Engineer: What surface does the binder cover on NudJ, this phosphatase from Pseudomonadota? Here are the sequences.

Target: MSERWKPNVTVAALIDKVVDGEQRFLLVEEHTVDGLRLNNPAGHLNPGETLLQGVSREVLEETGCVFVPTQLVGVYLSRVYRQASGEDITYLRFAFAGTASSPQPGWVLDDGVVRTLWMTPAEIRASVHRHRNPLLLRGIEDHLAGKRYPLDMLTVDPSVFAPQIKA

Starting binder: MSEREEEDANRARFLELALEARKATEGFGFPTTASVSPAEFFAVIFRVILRRRLKREGVPLTDEIKALLRR

Predicted complex (target, then binder):
Amino acid sequence: MSERWKPNVTVAALIDKVVDGEQRFLLVEEHTVDGLRLNNPAGHLNPGETLLQGVSREVLEETGCVFVPTQLVGVYLSRVYRQASGEDITYLRFAFAGTASSPQPGWVLDDGVVRTLWMTPAEIRASVHRHRNPLLLRGIEDHLAGKRYPLDMLTVDPSVFAPQIKA
Amino acid sequence: MSEREEEDANRARFLELALEARKATEGFGFPTTASVSPAEFFAVIFRVILRRRLKREGVPLTDEIKALLRR
Repeated sequence: MSERWKPNVTVAALIDKVVDGEQRFLLVEEHTVDGLRLNNPAGHLNPGETLLQGVSREVLEETGCVFVPTQLVGVYLSRVYRQASGEDITYLRFAFAGTASSPQPGWVLDDGVVRTLWMTPAEIRASVHRHRNPLLLRGIEDHLAGKRYPLDMLTVDPSVFAPQIKA
Repeated sequence: MSEREEEDANRARFLELALEARKATEGFGFPTTASVSPAEFFAVIFRVILRRRLKREGVPLTDEIKALLRR
């Protein structure tokens, strides 16, 4: 019996700072089936959490930084088809700008995360072959272009937090 | 060991780790310019810490434990 088609919802953080006079973005390097790949701090939205909770959770888990989203940078669709497996996945990604703390002392990175990196836009543009997906760079470019949308466009109805209801 | 005794032990260990995670969460400061409430801010931190401790301690992530984590 078929179910209604659904995308995979993800959240991502665009975190920057100035280091030695140059703007740099916080990226993660992680193991994938295709080898080591770069991404923004990012991951899937979990049941029962808001988009803002999800992005703060993913940043903390992957980098040890406390991230507070302040603006939405963009919402993106992308599609991955894997011929060998027949997998056909559409991703709906929400990318946020905000503020981030320094990493918590002694934080152990998640399994699969090799390290965090602070990379300039030029370095990111030069490393496309290492990107996990094209939305890493697209989000960075939108952030650099100053695309910012207020978080109040995102509404959360209390039903999101309701306990599971069984038949 | 009965199935009920195992479930009780898992729940008891979960509650112990939740108390420890709550204490660890108190070490985080709330940013003065945050766009979210203090309750929302600390809930995220608490859940991350608790999930990591459950994993480290080998407490199984059954449907029951996952439901408790969302609370």

Analyst: It covers one face of a target helix, with the neighboring strands and loops, mainly using its own second helix and the loop before it. All structures and binding changes here are computed, and none is confirmed by measurement. Each variant is built on and compared with the reference, the best design so far.

Engineer: What does F28H/R52L do?

Analyst: The binder's loop residue Phe28 rests on target Val66 and Gln104, while Arg52, in its second helix, lies against target Trp107 and hydrogen-bonds to the Val108 backbone. The pair is predicted to be harmful. No reliable pose emerges. Leucine cannot make that bond and histidine is more polar than phenylalanine, so either could be responsible.

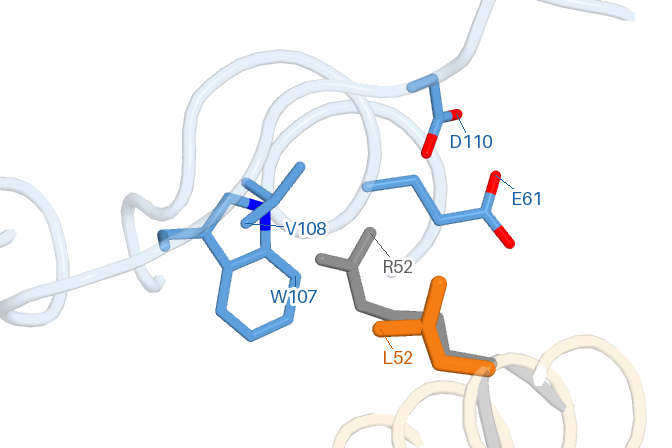
R52L overlaid on the earlier pose near target Trp107 and Val108, with the old side chain gray, the new one orange and target residues blue. Here and below, any dashes link polar atoms that lie close in one sampled model; a bond that most other predictions lack is treated as absent in the text.

Engineer: And F28A/V48L?

Analyst: Besides Phe28, this changes the binder's helical Val48, nestled among target Arg57, Leu60, Glu61 and Trp107. The variant is inferior by the score, and its placement is uncertain. Losing the ring or crowding that pocket could explain it.

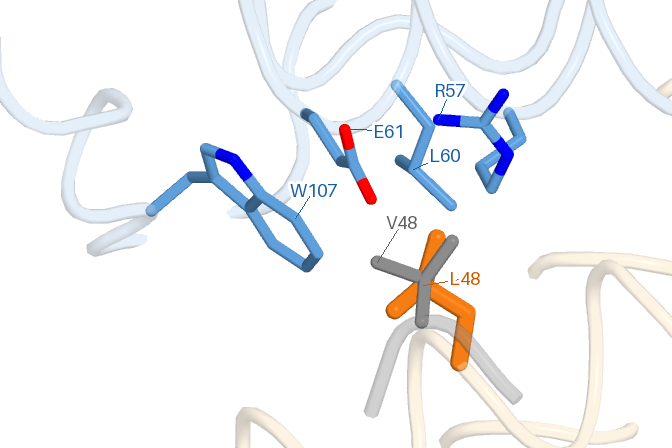
V48L among target Arg57, Leu60, Glu61 and Trp107.

Engineer: What about A34G/R52W?

Analyst: Ala34, in the binder's loop, only grazes target Val68, and Arg52 holds Trp107 and Val108. This is predicted to be very harmful, leaving no dependable pose. Tryptophan may be unable to mimic arginine's reach, though the glycine could contribute.

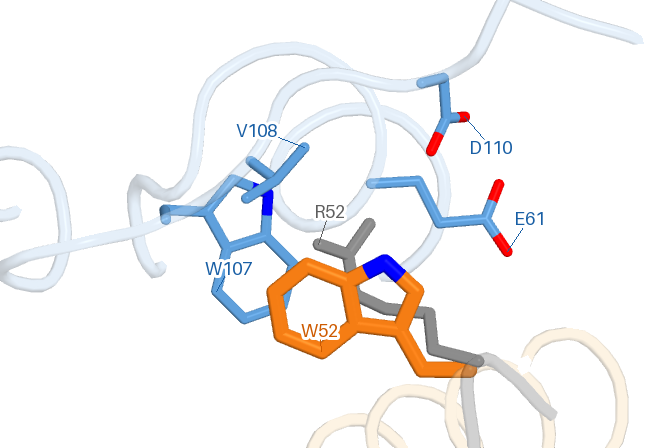
R52W overlaid on the earlier pose, near target Trp107 and Val108.

Engineer: How does F28I/V44I fare?

Analyst: Phe28 changes along with Val44, which sits in the binder's second helix against target Gln53, Ser56 and Arg57. By the score it is far inferior. The model cannot place it with confidence. An extra carbon may fit poorly between the helices, but the missing ring is another suspect.

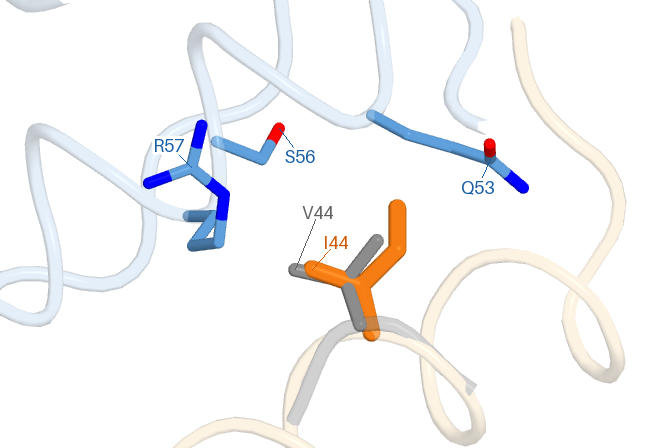
V44I beside target Gln53, Ser56 and Arg57.

Engineer: What happens with S35G?

Analyst: The binder's loop residue Ser35 hydrogen-bonds to the backbone of target Pro69. The mutation is predicted to be helpful and joins the reference. Gly35 has no lasting contact, but the pose shifts: binder Phe28 reaches Trp107, and Phe30 and Pro31 meet Val66, which Phe41 leaves. Glycine's flexibility probably lets the loop settle onto this nonpolar patch.

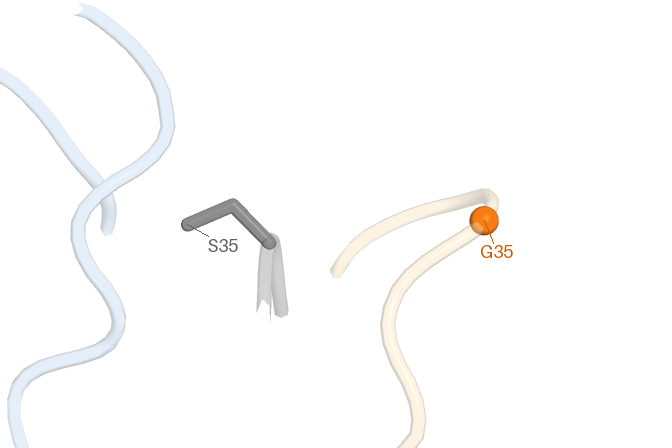
S35G, with the old binder overlaid on the new pose and no target residue close enough to draw.

Engineer: And R52W by itself?

Analyst: Arg52 now bonds to the backbones of target Glu61 and Val108 while lying on Trp107. A strongly harmful effect is predicted, with no trustworthy pose. This mutation suffices for the damage, probably because a rigid ring cannot reproduce those bonds.

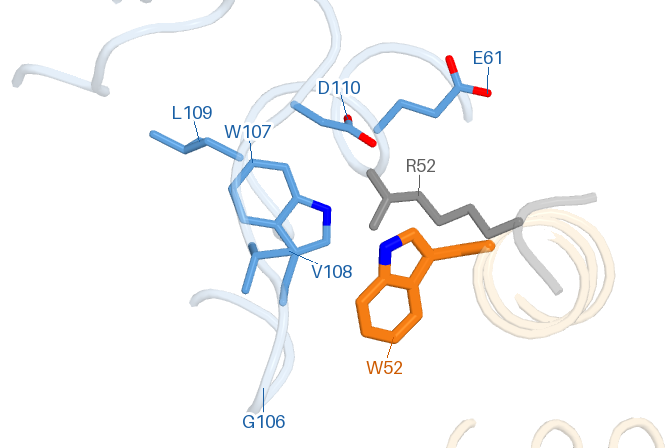
R52W near target Glu61, Trp107 and Val108.

Engineer: What does E64D change?

Analyst: Glu64, in the binder's third helix, makes no lasting target contact. The swap is predicted to be harmless but no gain, so the reference stays. Asp64 keeps the charge and also stays clear, although binder Glu40 now touches target Gln53.

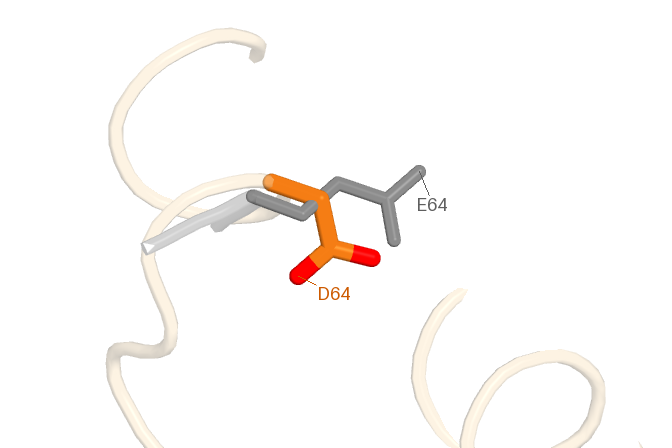
E64D, with no target residue close enough to draw.

Engineer: How about F28M/R52K?

Analyst: Phe28 lies on target Gln104 and Trp107, and Arg52 links Glu61, Trp107 and Val108. The score marks this variant as inferior. Met28 retains only Gln104. Lys52 keeps Trp107 and Val108 and forms a salt bridge with target Asp110, but drops Glu61. The new charge pair apparently cannot offset the losses.

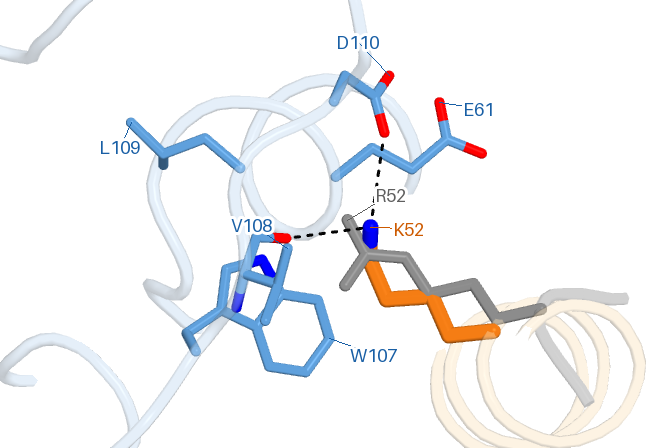
R52K near target Glu61, Trp107, Val108 and Asp110.

Engineer: And R52S/R70Q?

Analyst: Arg52 has those same partners, while Arg70, in the binder's third helix, has no stable one in this reference. Together the mutations are predicted to be very harmful, and the pose is unresolved. Serine is probably too short, though its effect is not isolated.

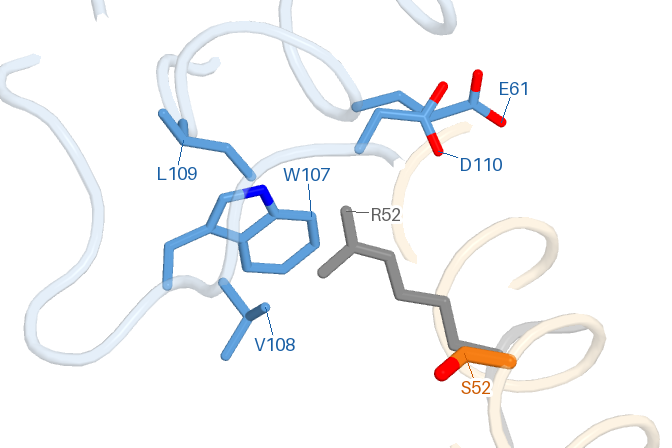
R52S overlaid on the earlier pose, near target Glu61, Trp107 and Val108.

Engineer: What comes of I45V?

Analyst: Ile45, in the binder's second helix, presses on target Leu60 and Val66. The variant is far inferior by the score. No credible pose forms, so contacts cannot show why one carbon matters so much here.

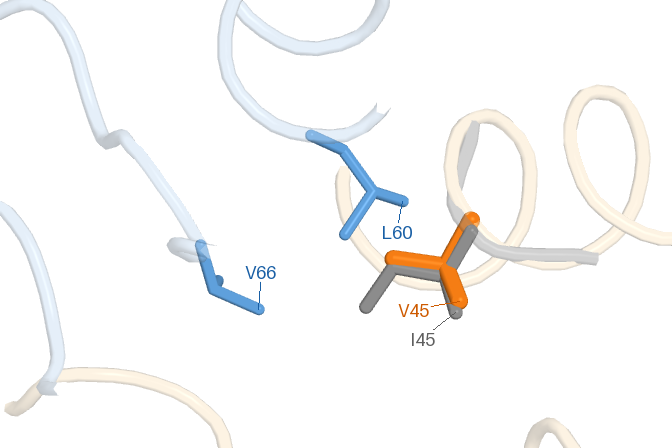
I45V beside target Leu60 and Val66.

Engineer: What about R52G?

Analyst: It removes the side chain that spans target Glu61, Trp107 and Val108. The prediction is that this is harmful. The binder sits differently, with Gly52 just brushing Trp107, presumably because the anchoring hydrogen bonds are gone.

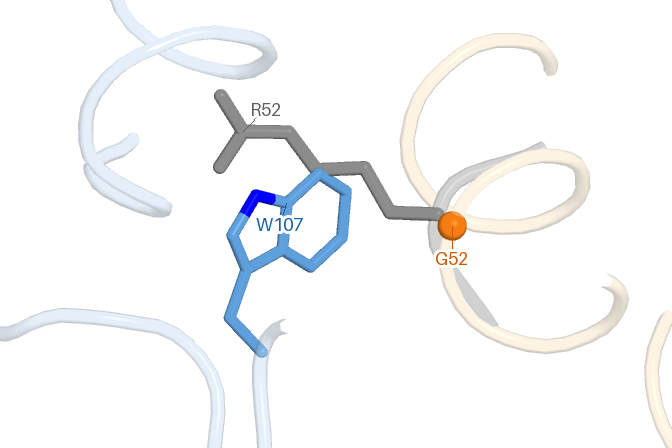
R52G near target Trp107, with the old binder overlaid on the new pose.

Engineer: How does F28W/K55W compare?

Analyst: Phe28 touches target Gln104 and Trp107, and Lys55, in the binder's second helix, forms a salt bridge with target Asp111. It comes out far inferior by the score and has no convincing pose. Added bulk or the lost charge pair could be the cause.

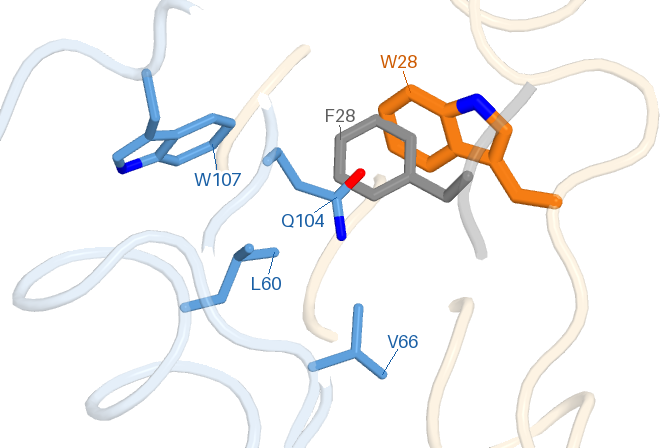
F28W overlaid on the earlier pose, near target Val66, Gln104 and Trp107.

Engineer: And I45V/A67L?

Analyst: Ile45 contacts target Leu60 and Val66, while Ala67, in the binder's third helix, has no steady partner. The combination is predicted to be helpful, and both mutations enter the reference. Val45 keeps both contacts, and Leu67 makes no lasting one. Since I45V alone scores poorly, the leucine seems to make the difference, perhaps by steadying the binder's fold. The contacts don't explain it.

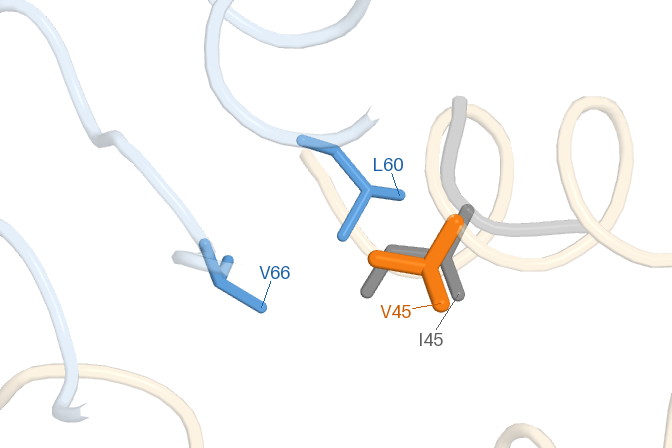
I45V against target Leu60 and Val66.

Engineer: What does G29Y do?

Analyst: Gly29, in the binder's loop, lightly touches target Val66 and Ser101. Tyrosine is predicted to be very harmful there. The placement becomes unreliable, possibly because a broad, stiff ring cannot be accommodated.

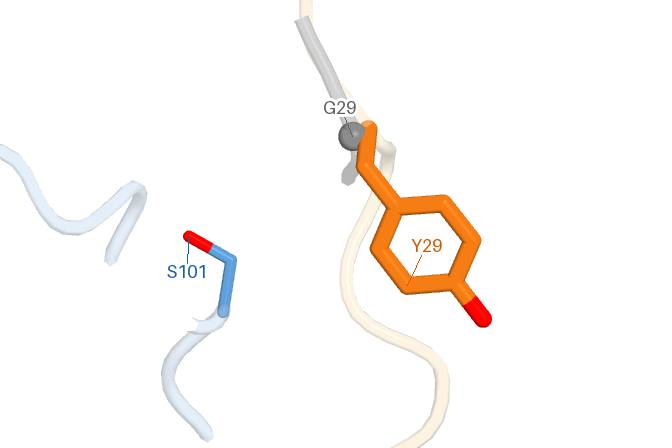
G29Y overlaid on the earlier pose, near target Ser101.

Engineer: What about P31Q/V48I?

Analyst: The binder's Pro31 sits on target Val66, Val68, Thr99, Ala100 and Ser101, and Val48 fills its pocket by Leu60. This variant is far inferior by the score. Ile48 keeps valine's partners, but the pose shifts and Gln31 moves to target Gln104 and a hydrogen bond with Ser102. Binder Phe30, Thr33 and Val36 lose contacts, despite gains elsewhere. That suggests proline seats the loop, though isoleucine may share the blame.

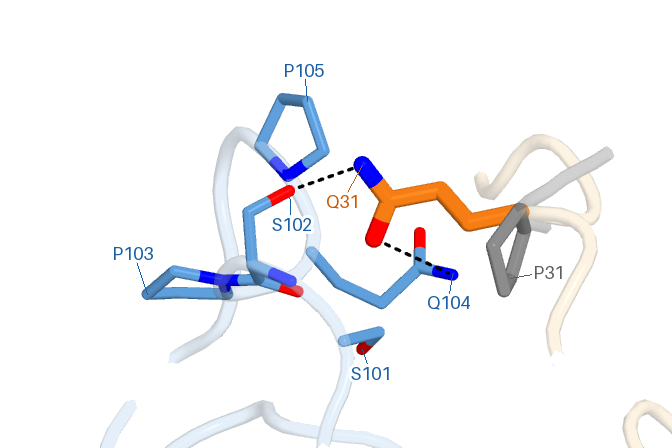
P31Q near target Ser101, Ser102 and Gln104, with the old binder overlaid on the new pose.

Engineer: And F41D?

Analyst: Phe41, in the binder's second helix, covers target Ser56, Val68 and Pro69. The predicted effect is severely harmful. Asp41 hardly reaches Val68, although binder Phe28 picks up Val66. A short, charged side chain probably leaves this largely nonpolar spot uncovered.

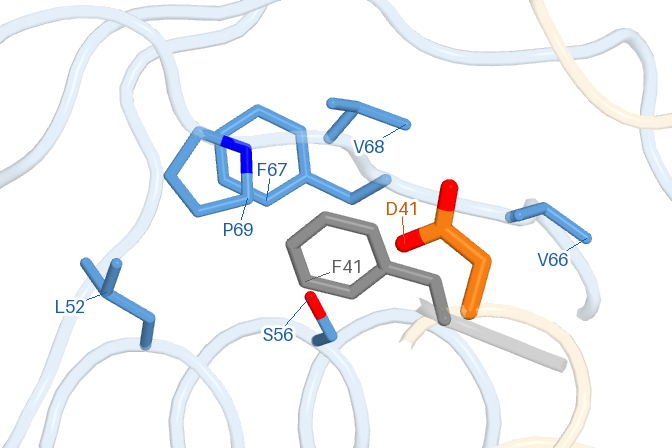
F41D near target Ser56, Val68 and Pro69.

Engineer: How does T32E/V45P turn out?

Analyst: The binder's loop residue Thr32 skims target Thr99, and Val45 rests on Leu60 and Val66. The score rates it inferior. Glu32 finds no steady partner, while Pro45 keeps valine's. Binder Phe28 and Phe41 gain Val66, but Phe30 and Pro31 lose it, and Pro31 also leaves Val68. Proline may distort the helix, or glutamate may unsettle the loop.

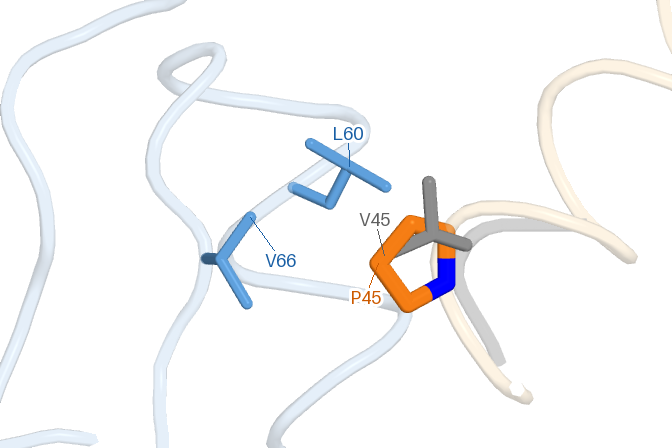
V45P beside target Leu60 and Val66.

Engineer: What happens with G29E?

Analyst: Gly29 has only its faint contact with target Val66 and Ser101. Glutamate is predicted to be helpful, and the variant becomes the reference. Glu29 lies against Ser101 and hydrogen-bonds to the Ser102 backbone. Binder Phe28 gains Val66, while Thr33 loses Val68. A flexible polar side chain seems to suit this edge where tyrosine's ring does not.

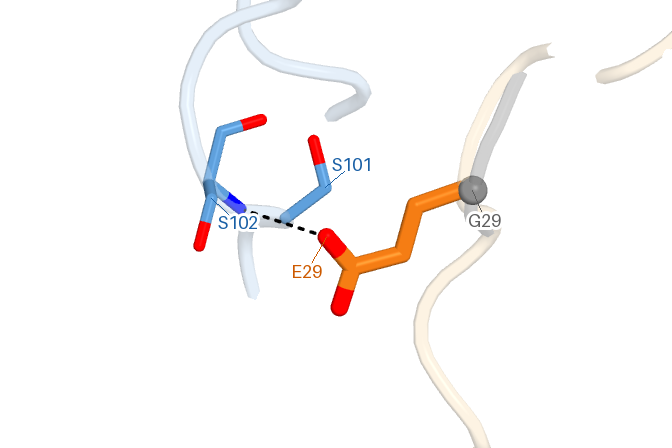
G29E beside target Ser101 and Ser102.

Engineer: And R52M?

Analyst: Here Arg52 lies along target Trp107 and bonds to the Val108 backbone. The variant is far inferior by the score, with no well-defined pose. Methionine is long and flexible but donates no side-chain hydrogen bond, so length alone seems insufficient.

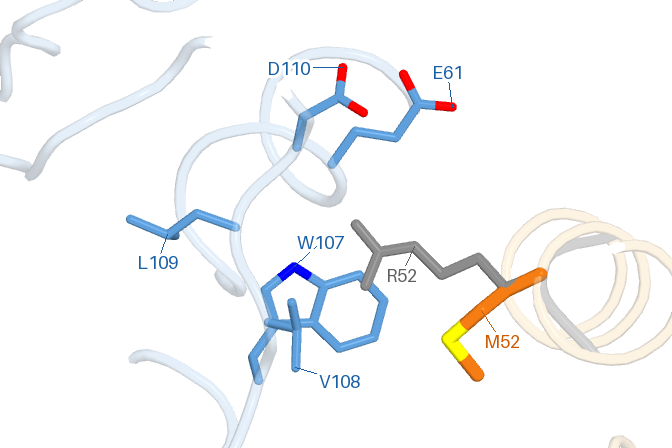
R52M overlaid on the earlier pose, near target Trp107 and Val108.

Engineer: Which design is best overall?

Analyst: The one carrying G29E/S35G/I45V/A67L, which is far superior to the start by the score and has a confidently predicted interface. In it, the binder's Leu67 touches target Pro163, and Arg70 bonds to the Ala162 backbone.

Final binder: MSEREEEDANRARFLELALEARKATEGFEFPTTAGVSPAEFFAVVFRVILRRRLKREGVPLTDEIKLLLRR

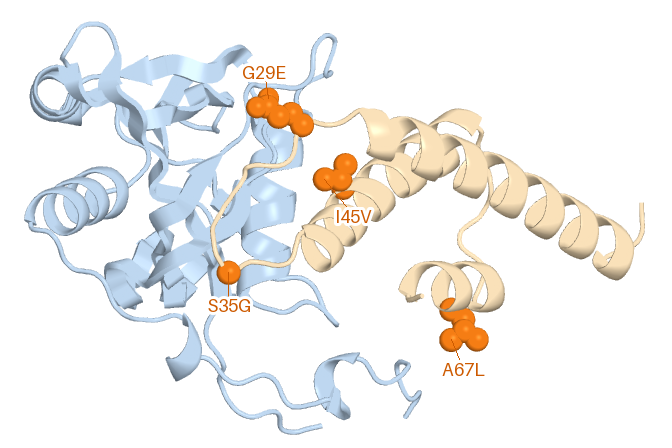
The final complex, with the target pale blue, the binder pale orange and side chains that differ from the start as orange spheres.

Engineer: So what does this target want from a binder?

Analyst: The predictions favor nonpolar cover over target Leu60, Val66, Val68 and Trp107. The binder's second helix supplies an aromatic ring at 41 and compact valines at 44, 45 and 48, with Val45 favored only alongside Leu67. Its loop contributes Phe28, Phe30 and Pro31, apparently helped by a flexible Gly35. The evidence for keeping Phe28, Pro31, Val44 and Val48 comes only from paired mutations.

At the edges, the predictions favor hydrogen bonds to the target's backbone, from glutamate at 29 to Ser102 and from arginine at 52 to Val108. They argue against replacing Arg52 with a side chain that cannot make that bond, and against aspartate at 41, tyrosine at 29 or changes that pull the loop off Val66 and Val68.